# A minibinder against Alg14

An N-terminal methionine stands out at the edge of a largely hydrophobic site on the oligosaccharide biosynthesis protein Alg14 from Sphingomonadaceae, the target of this 68-residue minibinder. Every structure and binding outcome here comes from prediction, not measurement.

Target sequence: MRVLLVASAGGHWIELHRLRAAFVGADCQFVSTSKGMTPPLGDREVLEIADTARDSAWAMAPTLLGLLRVFRAFDPDLVVSTGAAPGALALMIAKMFGARTIWIDSIANSETLSLSGRLVKPFADLRITQWHHLADENPSLRYLGQIL

Starting binder: MARVRIEYEGKPPFYVDVEDNGGAYVEKNDKVYIIFVRKEDGKVYYLVITFDKDFNISDKIYEAEVEQ

The two are predicted to dock like this:
């Protein structure tokens, strides 16, 4: 199974790295918004994509083009992301390519699901929260303890 | 290290060795299993995601076997 794992740099990347044991034995391609990241597992180098700029809709274009290149080269069966906007964009593209999608919302989002986590609802085959009360209030979310 | 028994209805059970608060990836029973494991308060919780034509999720509590 080819698994694409996408996260923004910083905390989202750290969260994605913590999940690596669940993918040992899969063909993994990791994608980050930072340069020079060490792959959490596997032989593939981490691919860099542009971060999504906050100030302009056109700032998403480099991120989109970077992701499209990755999808064409890797052709994933499954896409997994811990956040944020670049991860959400990856899940949206994944549905166009017929891949399965998993969103794992950050532990930081204890009060409500993240904005990106809310926006990916139509594109995520599974959305996981780190907070029991969020899943209690919303049956579209899964909770199995704090896995991050 | 914990040993988690995966029992899925209609399929033979099997065991997976996982790190504490870790996971496992298994291809078995014509399925792919992605397993997230969390150990809290002496209990082991896991989320099993299966890849067939369906996304099936189950919450199971296993006894943790302590490796010497």
């Amino acid at each position: 199974m080819r698994v694409l794992l996408v996260a923004s740099a910083g905390g989202h990347w750290i969260e994605l790295h913590r999940l690596r044991a669940a993918f040992v034995g899969a063909d993994c391609q990791f994608v980050s918004t930072s340069k020079g990241m060490t792959p959490p597992l596997g032989d593939r180098e981490v691919l860099e994509i542009a971060d999504t700029a906050r100030d302009s809709a056109w700032a998403m274009a480099p991120t989109l083009l970077g992701l499209l290149r990755v999808f064409r080269a890797f052709d994933p069966d499954l896409v997994v992301s811990t956040g944020a906007a670049p991860g959400a964009l990856a899940l949206m593209i994944a549905k166009m390519f017929g891949a399965r999608t998993i969103w794992i919302d950050s532990i930081a989002n204890s009060e409500t699901l993240s904005l990106s986590g809310r926006l990916v609802k139509p594109f995520a085959d599974l959305r996981i929260t780190q907070w029991h009360h969020l899943a209690d209030e919303n049956p579209s979310l899964r909770y199995l303890g704090q896995i991050l | 290290m914990a040993r988690v028994r995966i029992e899925y209805e209609g399929k033979p059970p099997f065991y997976v060795d996982v790190e504490d608060n870790g996971g496992a990836y298994v291809e078995k029973n014509d399925k792919v299993y992605i397993i997230f494991v969390r150990k809290e308060d002496g209990k082991v919780y896991y989320l099993v995601i299966t890849f067939d034509k369906d996304f099936n999720i189950s919450d199971k509590i296993y006894e943790a076997e302590v490796e010497q």

The binder lays a β-sheet across the site, with its Val32 and Phe51 against target Met1 and its Ile34 and Phe36 against target Ala22. Each mutant is made from and compared with the reference, the best design so far, which is initially the starting binder. All replacements are in the binder.

## The sheet face and its flanking loops

In p.Tyr25Ile, the binder gives up a ring that rests on target Phe23, Val24, Gly25 and Ala26. The mutant is predicted to bind much more weakly. It has no reliable pose, but a short, branched side chain probably cannot cover this patch as a ring does.

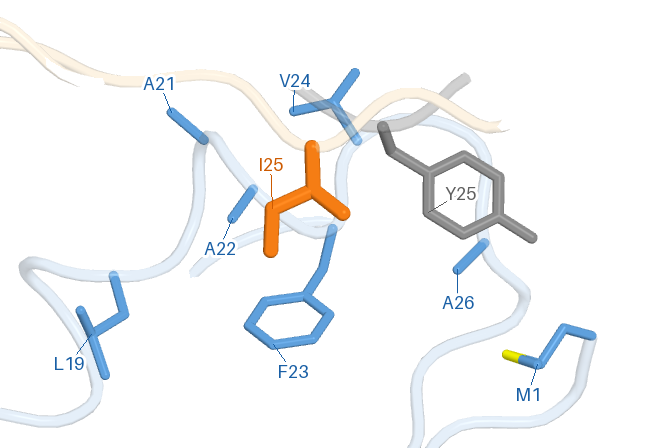
Replacement p.Tyr25Ile overlaid on the reference pose, with the old side chain gray, the new one orange and target residues, including Phe23 and Val24, blue. Each close-up shows one of several predicted models, with close polar atoms joined by dashes; the text counts only contacts that most of the models share.

The mutant p.Ile34Trp/p.Leu47Val/p.Phe55Trp changes residues touching target Ala22 and Phe23, Leu144, and Arg100 and Asp125, respectively. Predicted binding is far weaker, and no dependable complex emerges. The tryptophans may be too bulky, though the effects cannot be separated.

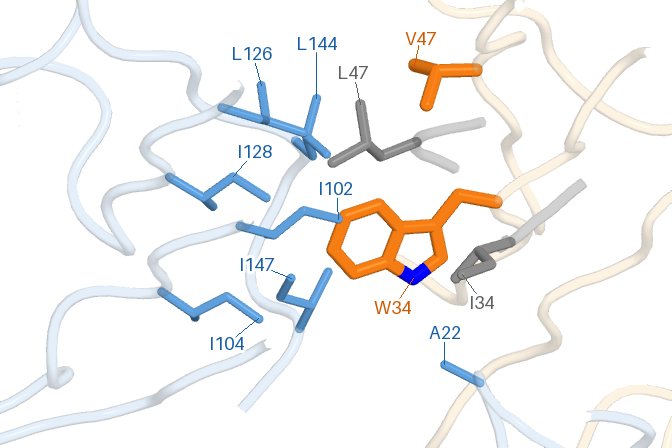
Replacements p.Ile34Trp/p.Leu47Val near target Ala22, Leu126 and Leu144.

Binder Gly23, a loop residue grazing target Ala21 and Ala22, gains a side chain in p.Gly23Leu. This mutant is expected to bind much more weakly. Its placement is uncertain; there may be little room beside the target helix, or the loop may need glycine's flexibility.

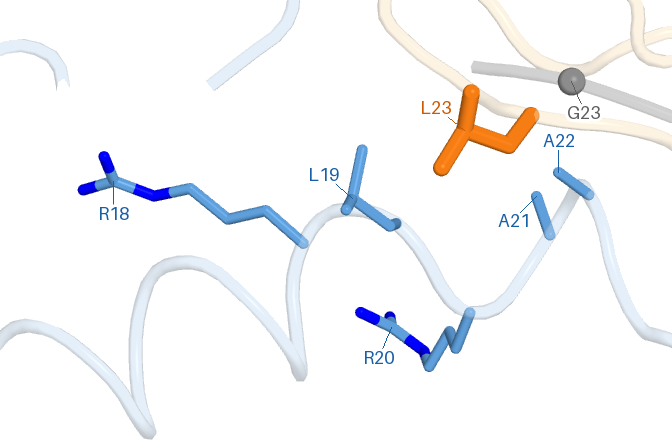
Replacement p.Gly23Leu overlaid on the reference pose, beside target Ala21 and Ala22.

With p.Phe55Met, a ring lying against target Arg100 and Asp125 becomes a flexible chain. The mutant is predicted to bind more tightly and becomes the reference. Met55 touches target Met1, Asp77 and Arg100, and its backbone hydrogen-bonds to Arg100. Methionine plausibly fits this partly polar rim more easily than a rigid ring.

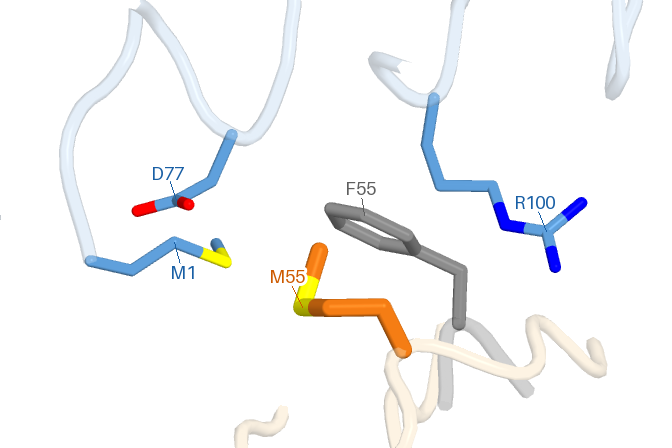
Replacement p.Phe55Met by target Met1, Asp77 and Arg100, with the old binder overlaid on the new pose.

In p.Asp30Gly/p.Ile57Met/p.Glu67Ile, only Ile57 starts with a steady partner, target Asp125. Modelled binding is weaker. The pose shifts: Met57 reaches target Ile102, Asp125 and Leu126, Gly30 skims the target and Ile67 stays clear. Binder Tyr25 loses target Met1, Phe23 and Ala26, which may outweigh the gains.

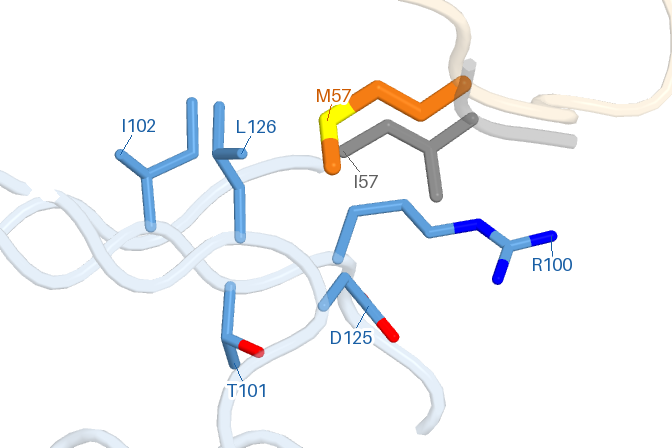
Replacement p.Ile57Met among target Ile102, Asp125 and Leu126.

## The Phe23 patch, the Arg100 rim and the target's tail

The mutant p.Tyr25Phe/p.Glu40Asp/p.Asn56Met alters the ring covering target Met1 and Phe23 through Ala26, plus residues that brush target Tyr143 and Arg100, respectively. It is predicted to bind more tightly, and all three replacements carry forward. In a shifted pose, Phe25 contacts target Met1, Val3, Phe23, Ala26 and Leu78 and forms a backbone hydrogen bond with Val24. Asp40 hydrogen-bonds to the backbone of target Gln146, while Met56 has no lasting contact. Losing the hydroxyl may let the ring settle among hydrophobic side chains, but the credit cannot be assigned to one replacement.

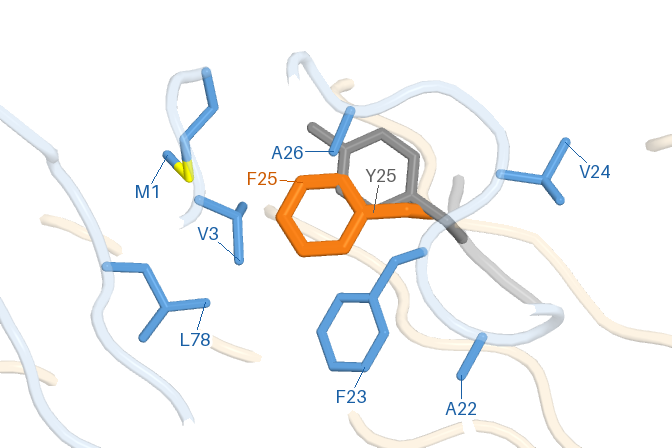
Replacement p.Tyr25Phe with target Met1, Val3, Phe23 and Leu78.

Binder Asp52, changed in p.Asp52Val, hydrogen-bonds through its backbone to target Arg100. Predicted binding is about the same, and the reference keeps aspartate. Val52 only grazes Arg100, suggesting that this bond contributes little.

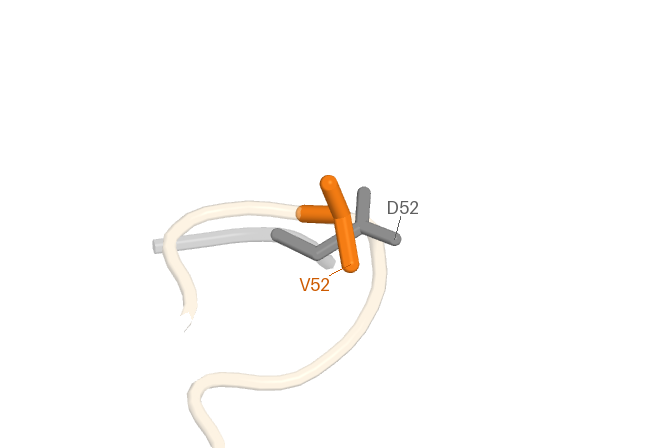
Replacement p.Asp52Val, with no target residue close enough to draw.

In p.Gly23Tyr/p.Ile61Leu, the glycine lies lightly against target Ala21, Ala22 and Val24, and the isoleucine rests on target Leu144. The mutant is predicted to bind far more weakly. No trustworthy pose results; crowding at position 23 would fit the earlier leucine result, though Leu61 may contribute.

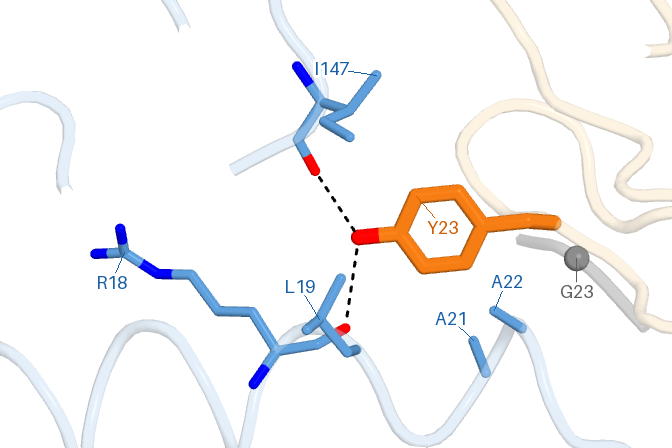
Replacement p.Gly23Tyr near target Arg18, Ala21 and Ala22.

The replacement p.Asp40Asn removes the charge from the side chain bonded to target Gln146. Computed binding weakens sharply. Asn40 has no steady partner, and neighbouring binder Lys39 loses its packing and backbone bond with Gln146. A new salt bridge from binder Asp59 to target Arg142 does not compensate. The carboxylate, a strong hydrogen-bond acceptor, probably holds this loop on the target's C-terminal tail.

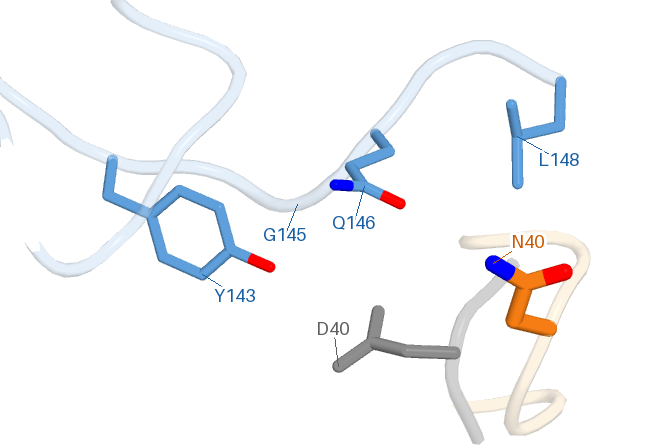
Replacement p.Asp40Asn beside target Gly145 and Gln146.

The pair p.Ala24Lys/p.Ile57Met changes an alanine bonded backbone to backbone with target Ala21 and an isoleucine touching target Leu126. Predicted to bind more tightly, this mutant is the new reference. Lys24 keeps the bond and leans on target Val24, while Met57 spans target Arg100, Ile102, Asp125 and Leu126. Both longer chains plausibly bury more surface. Met57 also appears in an earlier mutant with weaker predicted binding, so it guarantees no gain.

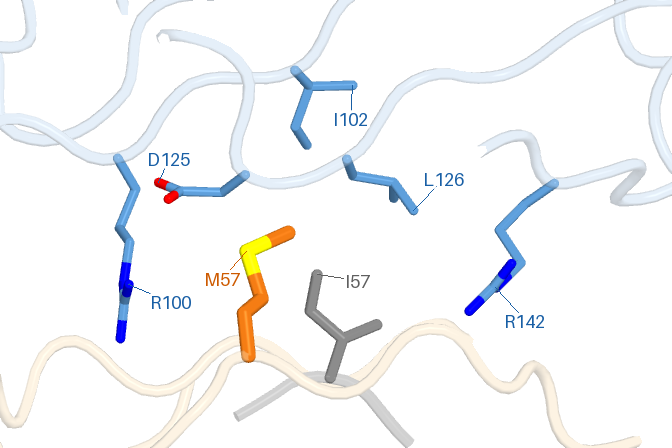
Replacement p.Ile57Met with target Arg100, Ile102, Asp125 and Leu126.

Of the residues changed in p.Glu19Pro/p.Lys31His/p.Ile61Asp, only Ile61 consistently meets the target, at Leu144. The mutant is expected to bind much more weakly and cannot be placed reliably. A charge against leucine is a likely cost, though proline could also disturb the binder's fold.

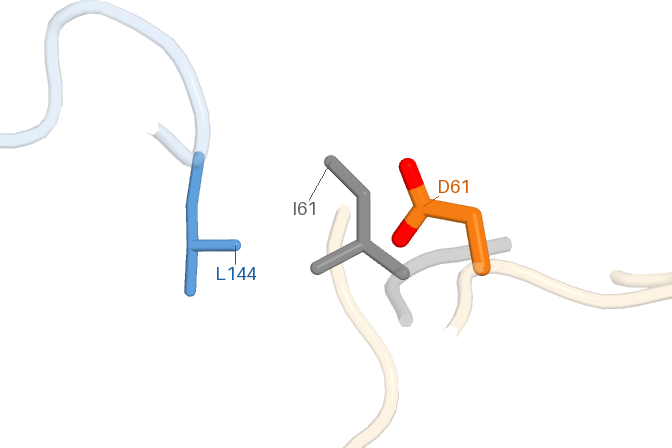
Replacement p.Ile61Asp overlaid on the reference pose, next to target Leu144.

In p.Phe25Leu/p.Val37Ala, the binder trades its ring on target Met1, Val3, Phe23 and Ala26 and shortens a valine skimming target Gln146. Much weaker binding is predicted. The pose moves, Leu25 retains only Ala26, and Ala37 makes no steady contact. Hydrophobicity without the ring's reach seems insufficient.

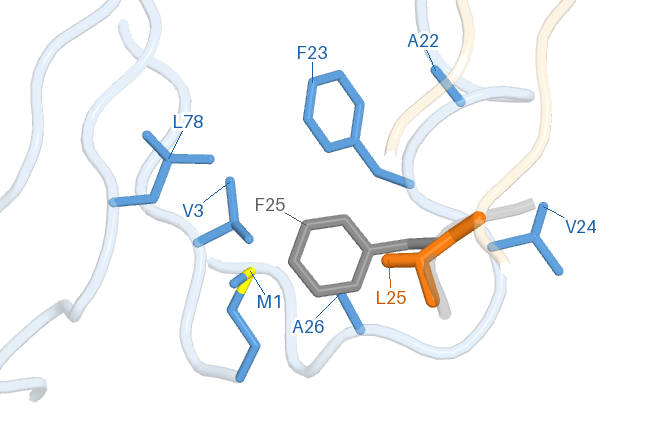
Replacement p.Phe25Leu facing target Val3, Phe23 and Ala26.

The mutant p.Arg38His/p.Asp59Tyr replaces an arginine lying along target Leu144 and Gly145 and an aspartate salt-bridged to target Arg142. It is predicted to bind far more weakly. His38 keeps only Gly145, and Tyr59 touches target Leu126 and Arg142 without the charge pairing. Binder Asp40 also releases target Gln146, so a looser hold on the tail may add to the cost.

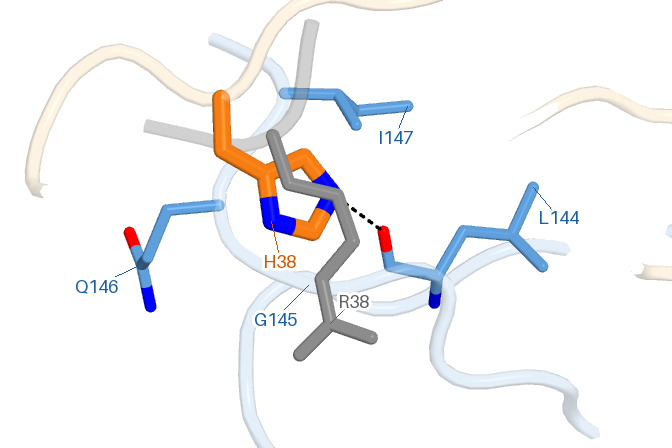
Replacement p.Arg38His along target Leu144, Gly145 and Gln146.

## The loops and strands around the hydrophobic centre

In p.Gly23Ala/p.Phe25Arg/p.Met56Asn, the ring on the target's Phe23 patch changes along with residues in light contact around target Ala22 and Arg100. Predicted binding falls steeply. The binder shifts, with Ala23 on target Ala22, Asn56 bonded to Arg100, and Arg25 touching only Phe23 and Ala26. Arginine's charge probably suits this hydrophobic patch poorly.

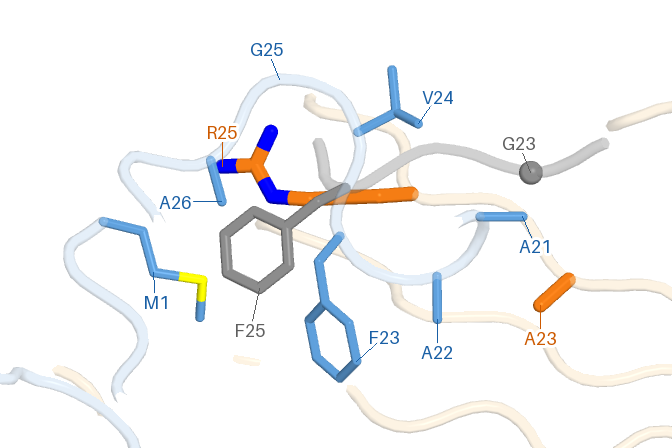
Replacements p.Gly23Ala/p.Phe25Arg near target Ala22, Phe23 and Ala26.

The pair p.Gly23Ala/p.Thr50Val alters that same glycine and a threonine whose backbone bonds to target Arg100. This mutant is modelled as binding much more weakly. Ala23 presses on target Ala22, Val50 has no stable contact, and binder Lys24 and Phe25 lose their backbone bonds to target Ala21 and Val24. Even a methyl group may prise the backbones apart, although Val50 could share the blame.

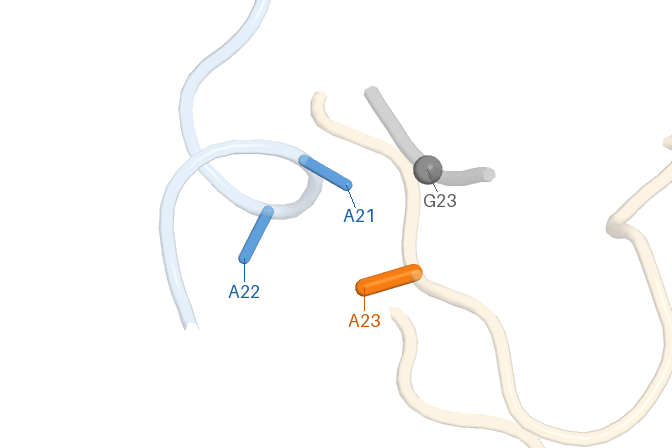
Replacement p.Gly23Ala beside target Ala21 and Ala22.

With p.Gly23Tyr/p.Ile49Gln, the glycine near target Ala22 becomes aromatic and an isoleucine on target Leu78 becomes polar. The prediction is far weaker binding. Without a credible pose, contacts cannot explain it, but crowding and a buried amide are both plausible causes.

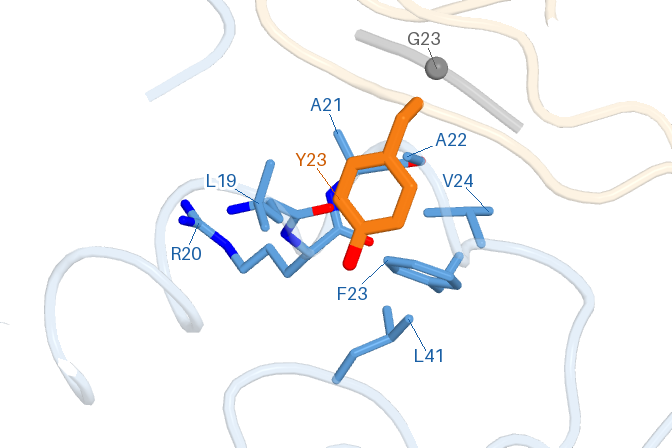
Replacement p.Gly23Tyr overlaid on the reference pose, by target Ala21, Ala22 and Val24.

The mutant p.Asp40Glu/p.Met56Asn lengthens the acid on target Gly145 and Gln146 and swaps a methionine brushing target Arg100. It is expected to bind much more weakly. Glu40 bonds to target Tyr143 instead, Asn56 remains marginal, and the backbone bonds of binder Lys24 and Phe25 disappear. Length as well as charge seems to matter at position 40.

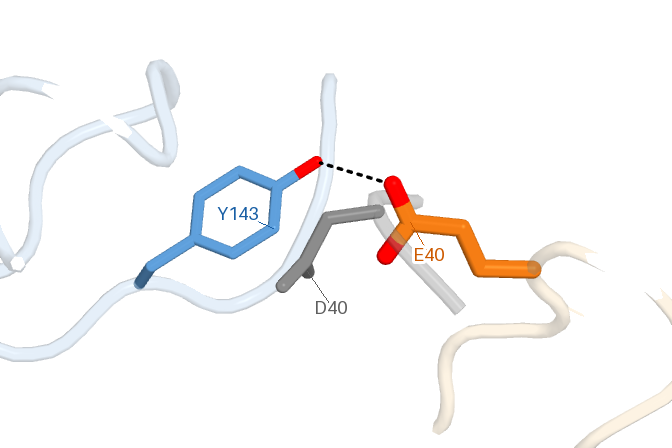
Replacement p.Asp40Glu near target Tyr143, with the old binder overlaid on the new pose.

In p.Phe25Arg/p.Asp40Glu/p.Val48Leu, the residues on the target's Phe23 patch and Gln146 change together with a valine that has no steady partner. Far weaker binding is predicted. Arg25 keeps only target Phe23 and Ala26, Glu40 turns to target Tyr143, and Leu48 stays out of contact. Disturbing both the patch and the tail is the likely cause.

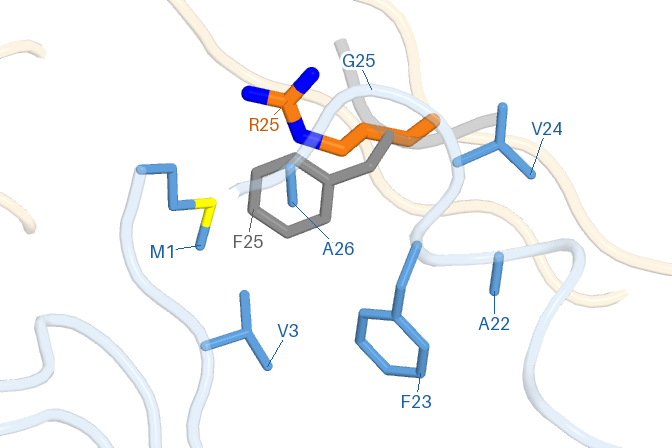
Replacement p.Phe25Arg with target Met1, Val3, Phe23 and Ala26.

## The whole interface

The best design carries p.Ala24Lys/p.Tyr25Phe/p.Glu40Asp/p.Phe55Met/p.Asn56Met/p.Ile57Met. It is predicted to bind much more tightly than the starting binder, with a confidently modelled interface.

Final binder: MARVRIEYEGKPPFYVDVEDNGGKFVEKNDKVYIIFVRKDDGKVYYLVITFDKDMMMSDKIYEAEVEQ

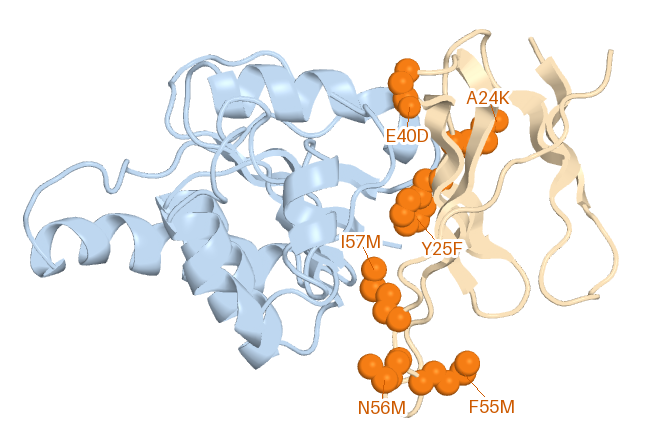
The final complex, with the target pale blue, the binder pale orange and side chains that differ from the start as orange spheres.

The predictions favor two main anchors on the binder: phenylalanine at 25, against target Met1, Val3 and Phe23, and aspartate at 40, on the backbone of target Gln146. Along the target's Arg100 rim they favor flexible methionines at binder positions 55 and 57, though only the gain at 55 is isolated. The favored design also keeps hydrophobic Ile49 and Ile61 on target Leu78 and Leu144, long Arg38 along the tail, and acidic Asp59 opposite target Arg142, each changed only alongside other replacements. Binder position 52 tolerates valine.

The predictions argue against adding a side chain at binder Gly23, putting aliphatic or charged residues at 25, and neutralising or lengthening Asp40. With less certainty, they also discourage tryptophans at 34 and 55 and polar groups facing the target's leucines.